Mutating a helical minibinder against Rhizobium phosphoenolpyruvate mutase

The starting design was a 64-residue minibinder with two helices, and its target was phosphoenolpyruvate mutase from Rhizobium. All structures and binding effects described here were computed, and none was measured.

Target sequence, possibly a single domain of the enzyme: MAHGLRNLMDTNRLVRVLEAHTPLCGLIAQAAEFKSATVTRKFDAVWSSSLSDSAIRGKPDIEVVDHSSRLLSLHELMDVCSLPVIYDCDTGGNHLQLRSTVRSLERAGVSATIVEDKGGLKQNSLKGNMPGQLQLPIEDFCAKLQSAKTWQRNSDFMVIARIESLVLGNGMQDALTRARAYLRAGADGVMIHSHHQDPQEVLEFSKEFRRSGEKAPLVAVPTTYNAVNEETLFQAGVNVIIYANHLLRSSHKAMKQAASSILQYGRAAECEELCTPVGDILRCFDT

Starting binder: MLTTEEQIDQVQDRINTLIKRYVAAKKAGDPAYRELKRQIDAGFDELRRLEDELLREEARRAAS

The binder lay across a mostly helical surface, with its first helix supplying most of the contacts. At one end, binder Glu5, Asp9 and Asp13 formed salt bridges with a basic patch made of target Arg99, Arg103 and Arg107. Binder Gln12 and Asn16 added hydrogen bonds in the middle, and Ile19, Tyr22 and Val23 rested on the region around target Leu71, Leu72 and His75. At the far end, binder Lys26 and Lys27 paired with target Glu76 and Asp79. The second helix ran alongside, touching target Leu72, Ser68, Leu71, Ser100 and Leu96.

Each variant was made from the working design, meaning the best one up to that point, and compared with it. Mutations always refer to binder positions.

Variant 1. K20W and L47Q were made together. Lys20, on the first helix, had rested against target His75, while Leu47, on the second, had only grazed target Ser100. With both in place, the target was predicted to be engaged better than by the starting design. Trp20 kept the His75 contact and spread onto target Met78 and Asp79, and Gln47 formed a hydrogen bond with Ser100. Either the broad indole ring or the new polar contact could have helped, and their shares were not separated. Both mutations entered the working design.

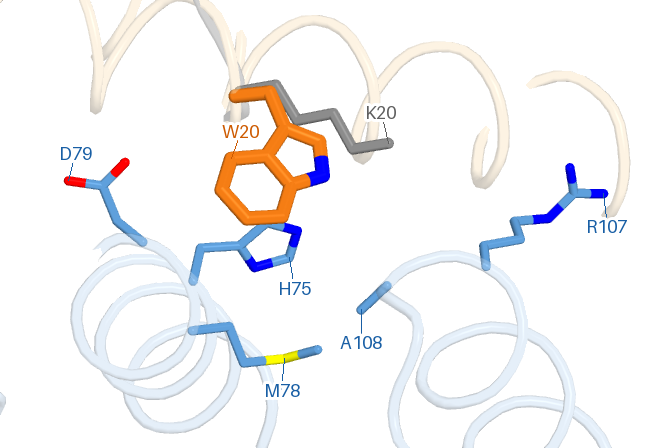
K20W near target His75, Met78 and Asp79, with the old side chain in gray, the new one in orange and target residues in blue. In every panel, a dashed line is a polar contact in that particular model; some don't hold up in repeat predictions, and the text doesn't count them.

Variant 2. F44V changed a second-helix residue whose ring had lain against target Ser68 and Leu71. There was reason to expect that it made binding weaker. Val44 reached only Ser68. Contacts also disappeared along the first helix, where Gln12 lost a hydrogen bond to target Ser100, Asn16 lost one to the backbone of target Arg107, and Trp20 left target Met78. The short, branched valine may have filled too little space to keep the binder seated as before. Phe44 was retained.

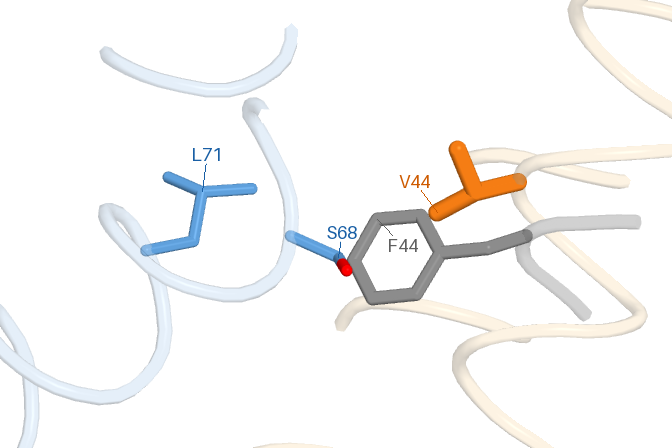
F44V beside target Ser68 and Leu71.

Variant 3. D13Y was combined with E51T. Asp13 had leaned on target Arg107 and formed a salt bridge with it, and Glu51, on the second helix, had hydrogen-bonded to target Ser100. In the prediction, this variant engaged the target far less strongly than the working design did. It could not be placed on the target reliably, so its contacts were unknown. Removing two negative charges from a binder facing an arginine-rich patch was a plausible cause, as was the poor fit of threonine in a helix, but neither mutation could be blamed individually. Both were dropped.

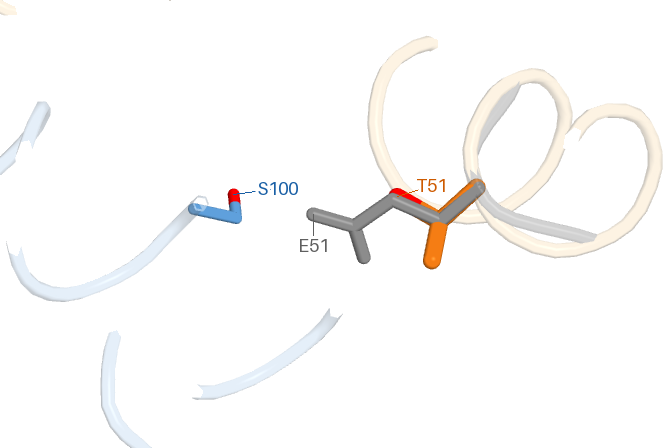
E51T near target Ser100, with the variant laid onto the earlier design's pose.

Variant 4. E51N changed Glu51, the hydrogen-bond partner of target Ser100, on its own. The model expected binding to fall sharply. Asn51 hardly reached Ser100, and neighboring binder Gln47 lost its bond to that serine as well. A shorter polar side chain seemed to suit this spot poorly, perhaps because it neither reached a partner nor offered much nonpolar surface in exchange. The working design kept Glu51.

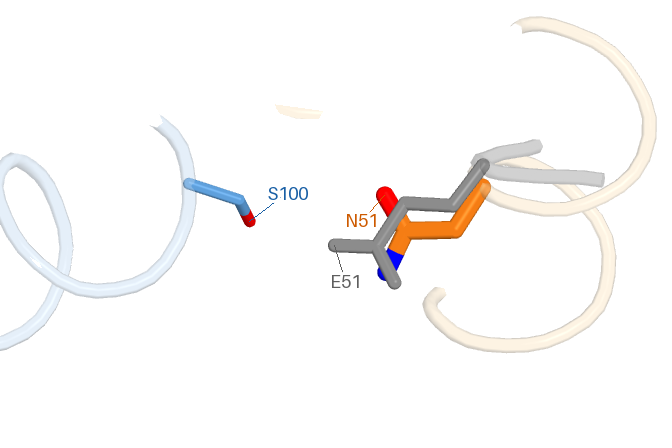
E51N beside target Ser100.

Variant 5. L55V shortened a residue late in the second helix that had touched target Leu96. The target was predicted to find this binder an essentially unchanged partner. Val55 made only a glancing contact with Leu96, which suggested that this contact at the edge of the interface contributed little, possibly because binder Leu54 also covered Leu96. The mutation was not carried forward.

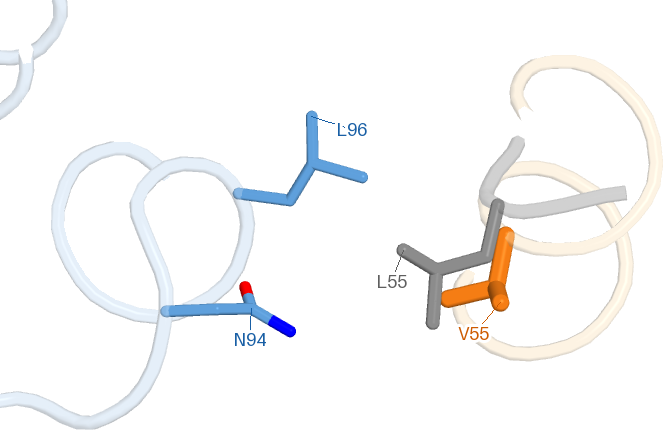
L55V near target Asn94 and Leu96.

Variant 6. I19M altered the first-helix residue that sat against target Leu71, Leu72 and His75. Predicted binding improved. Met19 touched the same residues, while binder Val23 gained a contact with target Glu76 and binder Phe44 lost its contact with Leu71. These small shifts did not clearly explain the gain. Methionine is flexible, unbranched and comfortable in a helix, so it may have molded to this largely nonpolar patch better than isoleucine. I19M joined the working design.

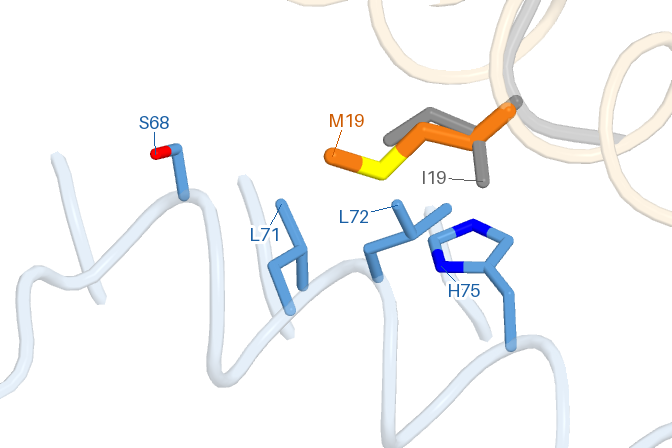
I19M among target Ser68, Leu71, Leu72 and His75.

Variant 7. Q12I replaced a first-helix glutamine that had hydrogen-bonded to target Ser100 and Arg107 and had also lain against Ser104. With Q12I in place, the target was engaged better in the model than by the working design. Ile12 nestled against Ser100, Arg103 and Ser104. The glutamine's hydrogen bonds were gone, as were the bond from binder Gln47 to Ser100 and a backbone bond between binder Asp9 and target Arg107. Hydrogen bonds at an interface must repay the cost of shedding water, and a snug nonpolar fit was probably worth more here. The mutation was kept.

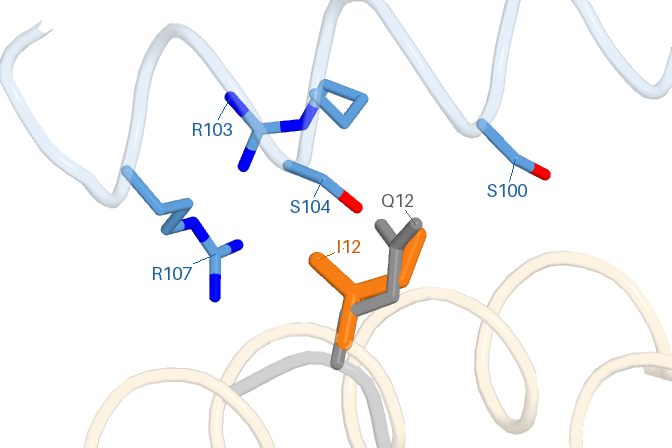
Q12I with target Ser100, Arg103, Ser104 and Arg107.

Variant 8. I12R was paired with F44V. Ile12 had contacted target Ser100, Arg103 and Ser104, and Phe44 by now touched only target Ser68. There was reason to expect weaker binding from the pair. Arg12 hydrogen-bonded to both serines but brought its positive charge close to Arg103, and Val44 stayed on Ser68. Binder Gln47 regained its bond to Ser100, while binder Leu54 left target Leu96. Charge repulsion may have hurt, although F44V had already been unfavorable alone and could have accounted for the loss. Neither was adopted.

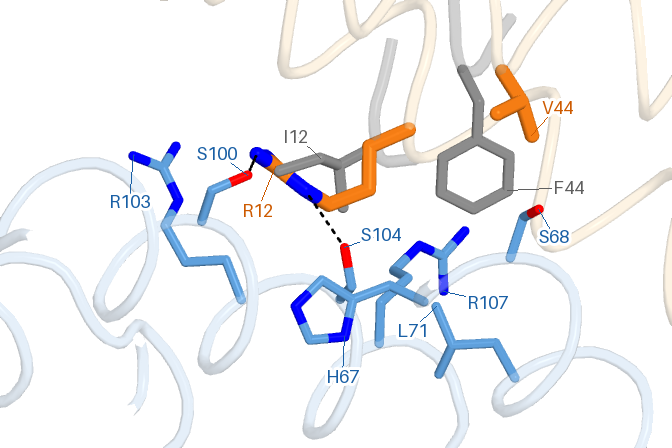
I12R and F44V, with target residues including Ser100, Arg103, Ser104, Ser68 and Leu71.

Variant 9. N16Q lengthened a first-helix side chain by one methylene group. Asn16 had hydrogen-bonded to target His75 and to the backbone of Arg107, against which it also rested. The variant was computed to engage the target less strongly than the working design did. Gln16 kept the His75 bond and touched Arg107 and Ala108, but the backbone bond was lost, along with the contact between binder Val23 and target Glu76. Asparagine apparently had the length needed to bridge two target helices, and it stayed.

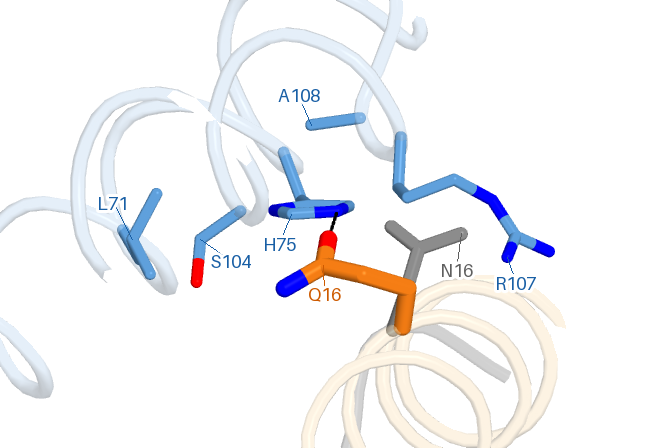
N16Q near target His75, Arg107 and Ala108.

Variant 10. Y22I and F44L exchanged two aromatic residues for aliphatic ones. Tyr22 had covered target Leu72, and Phe44 had touched target Ser68. For this pair, the model expected binding to fall. Ile22 scarcely met Leu72, and binder Lys37 lost contact with it too. Leu44 remained on Ser68, which binder Met19 now also reached. Uncovering the hydrophobic Leu72 was a likely cost, but a contribution from F44L could not be excluded. Both aromatics were retained.

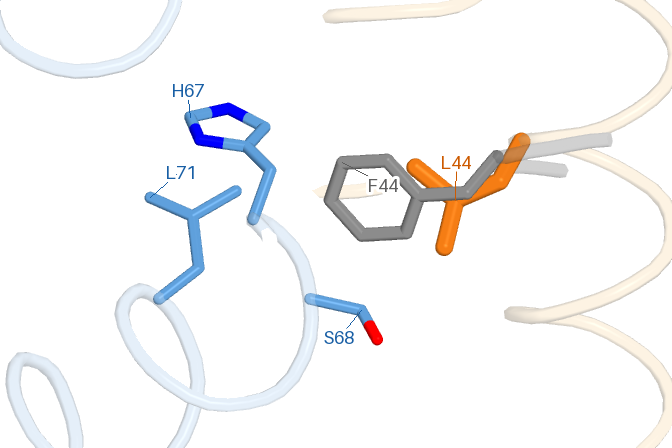
F44L near target His67, Ser68 and Leu71.

Variant 11. K27R was combined with F44Q. Lys27 had formed a salt bridge with target Asp79, and Phe44 had rested on target Ser68. The target was expected to find this variant about as tight a partner as the working design. Arg27 preserved the salt bridge, and Gln44 preserved the Ser68 contact. Unless opposing effects canceled, either positive residue could serve at position 27, and position 44 could accept a polar side chain that reached farther than valine. The working design was left as it was.

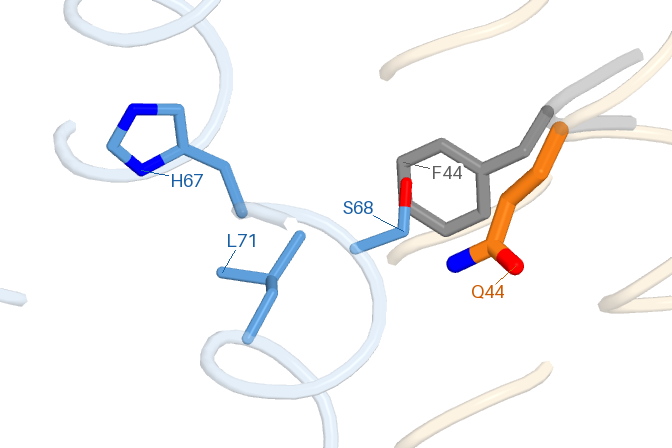
F44Q near target His67, Ser68 and Leu71.

Variant 12. E5W, D45A, E51L and E53Q were introduced together. Glu5 had formed a salt bridge with target Arg99 and touched Trp151, and Glu51 had hydrogen-bonded to target Ser100. Asp45 and Glu53, on the second helix, had no lasting contact with the target. Binding with these mutations improved in the prediction. Trp5 lay across Arg99, Ser100, Arg103 and Trp151, and Leu51 covered target Leu96 and Ser100, while Ala45 and Gln53 stayed out of contact. Binder Phe44 recovered target Leu71, and binder Gln47 bonded to Ser100 again.

An indole can lie favorably along arginine side chains, and leucine offered Leu96 a nonpolar partner that asparagine could not. Those contacts plausibly outweighed the lost polar ones, although the binder also shed considerable negative charge and no single mutation could be credited. All four were carried forward.

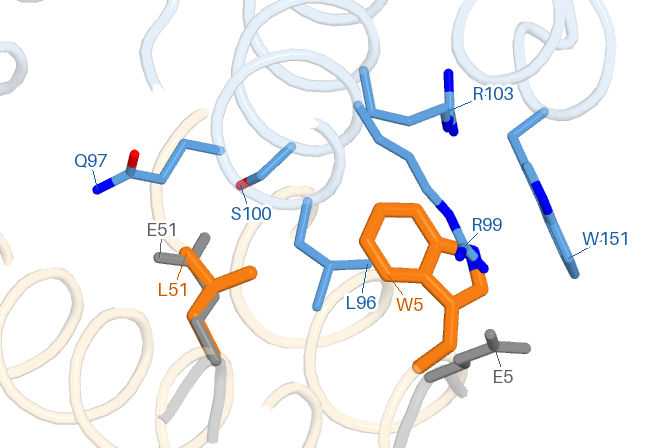
E5W and E51L with target Leu96, Arg99, Ser100, Arg103 and Trp151.

Variant 13. W5Y, M19Q, V23Q and L54E were made at once. On the target, Trp5 had touched Arg99, Ser100, Arg103 and Trp151, and Met19 had touched Leu71, Leu72 and His75. Val23 had met His75, Glu76 and Asp79, and Leu54 had met Leu96. With these mutations, modelled engagement was far worse than for the working design. Tyr5 hydrogen-bonded to Arg99 and reached Leu96 but left Ser100 and Arg103. Gln19 hydrogen-bonded to His75 but left Leu72, as did binder Lys37. Gln23 lost Asp79, and Glu54 placed a charge against Leu96. The new hydrogen bonds probably could not repay so much lost nonpolar contact, though the individual costs were unknown. None was kept.

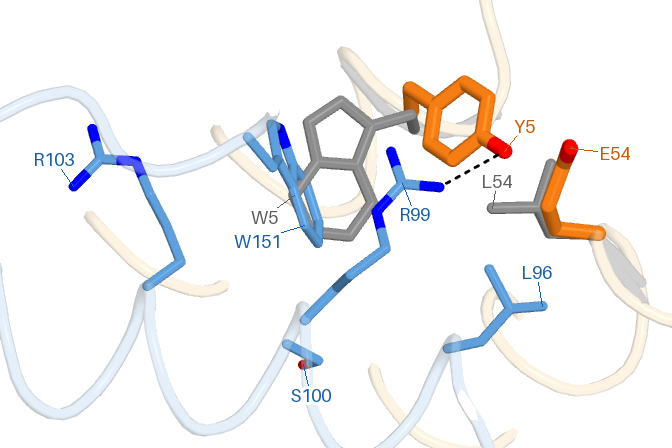
W5Y and L54E with target Leu96, Arg99, Ser100, Arg103 and Trp151.

Variant 14. V23A trimmed the first-helix valine that lay against target His75, Glu76 and Asp79. There was reason to expect that this made binding weaker. Ala23 had no persistent contact with the target. Although alanine favors helices, its methyl group was evidently too small to span the gap. Val23 was retained.

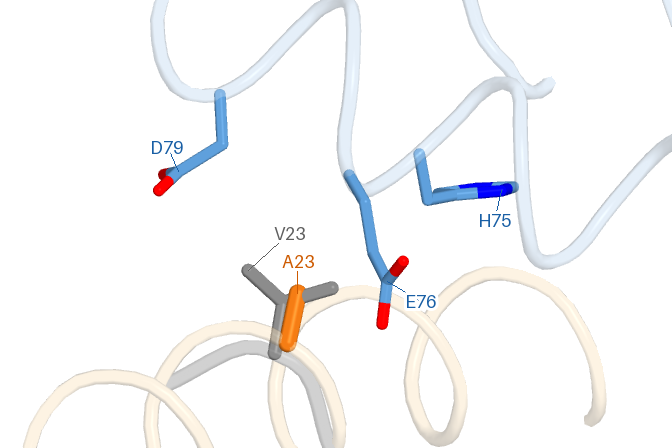
V23A facing target His75, Glu76 and Asp79.

Variant 15. I12L, M19F, L55V and E58D were combined. Ile12 had contacted target Ser100, Arg103 and Ser104, and Met19 had contacted target Leu71, Leu72 and His75. Leu55 and Glu58 had both touched target Leu96, with Glu58 also hydrogen-bonding to His95. The variant was predicted to engage the target less strongly than the working design did. Leu12 lost Ser104, Phe19 kept the methionine's partners, and Val55 and Asp58 stayed on Leu96 without the His95 bond. Binder Asp9 and Asp13 gained contacts with target Arg107, but binder Lys37 left Leu72 and Leu51 shifted from Ser100 to target Gln97. Since L55V had been about neutral earlier, altered shapes at positions 12 and 19 or the shorter reach of Asp58 were likelier causes. The set was dropped.

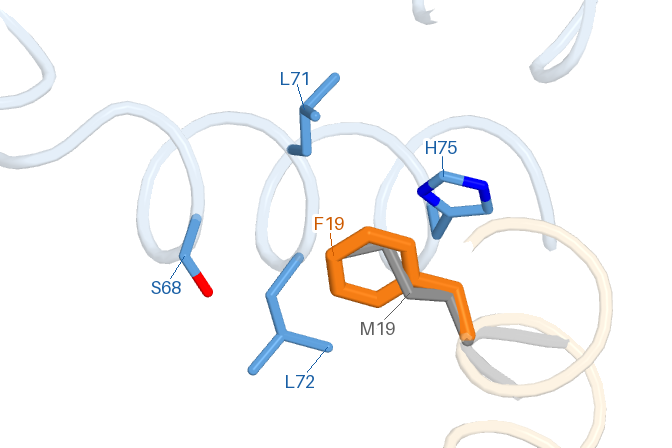
M19F among target Ser68, Leu71, Leu72 and His75.

The best design overall was variant 12, which carried E5W, Q12I, I19M, K20W, D45A, L47Q, E51L and E53Q. Its predicted binding was far better than that of the starting design, and its interface was modelled with confidence.

Final binder: MLTTWEQIDQVIDRINTLMWRYVAAKKAGDPAYRELKRQIDAGFAEQRRLLDQLLREEARRAAS

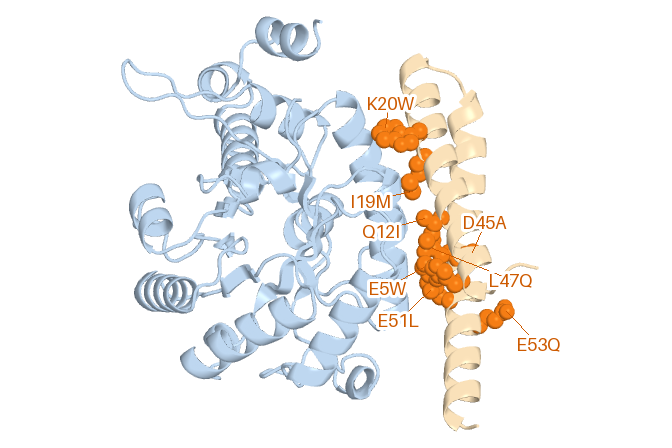
The whole final complex, with the target in pale blue, the binder in pale orange and the side chains that differ from the start as orange spheres.

For this target, the predictions favored well-fitted nonpolar side chains along both binder helices. The clearest cases, each tested alone, were isoleucine at 12 against target Ser100, Arg103 and Ser104, methionine at 19 on target Leu71, Leu72 and His75, and valine rather than alanine at 23. Phenylalanine at 44 was preferred to valine, though glutamine appeared tolerable. Tryptophans at 5 and 20, glutamine at 47 and leucine at 51 were favored only as parts of combined changes. The best design also kept Tyr22 over target Leu72 and Leu54 over target Leu96, while position 55 was forgiving.

The favored polar contacts were specific ones. Asparagine at 16 bridged target His75 and the Arg107 backbone, aspartates at 9 and 13 faced target Arg103, Arg153 and Arg107, and a positive residue at 27 paired with target Asp79. The predictions argued against lengthening residue 16, shrinking 23 or 44 too far, and placing a short polar residue at 51. Less directly, they disfavored a positive charge at 12, uncovering target Leu72, and trading broad nonpolar contact for extra hydrogen bonds.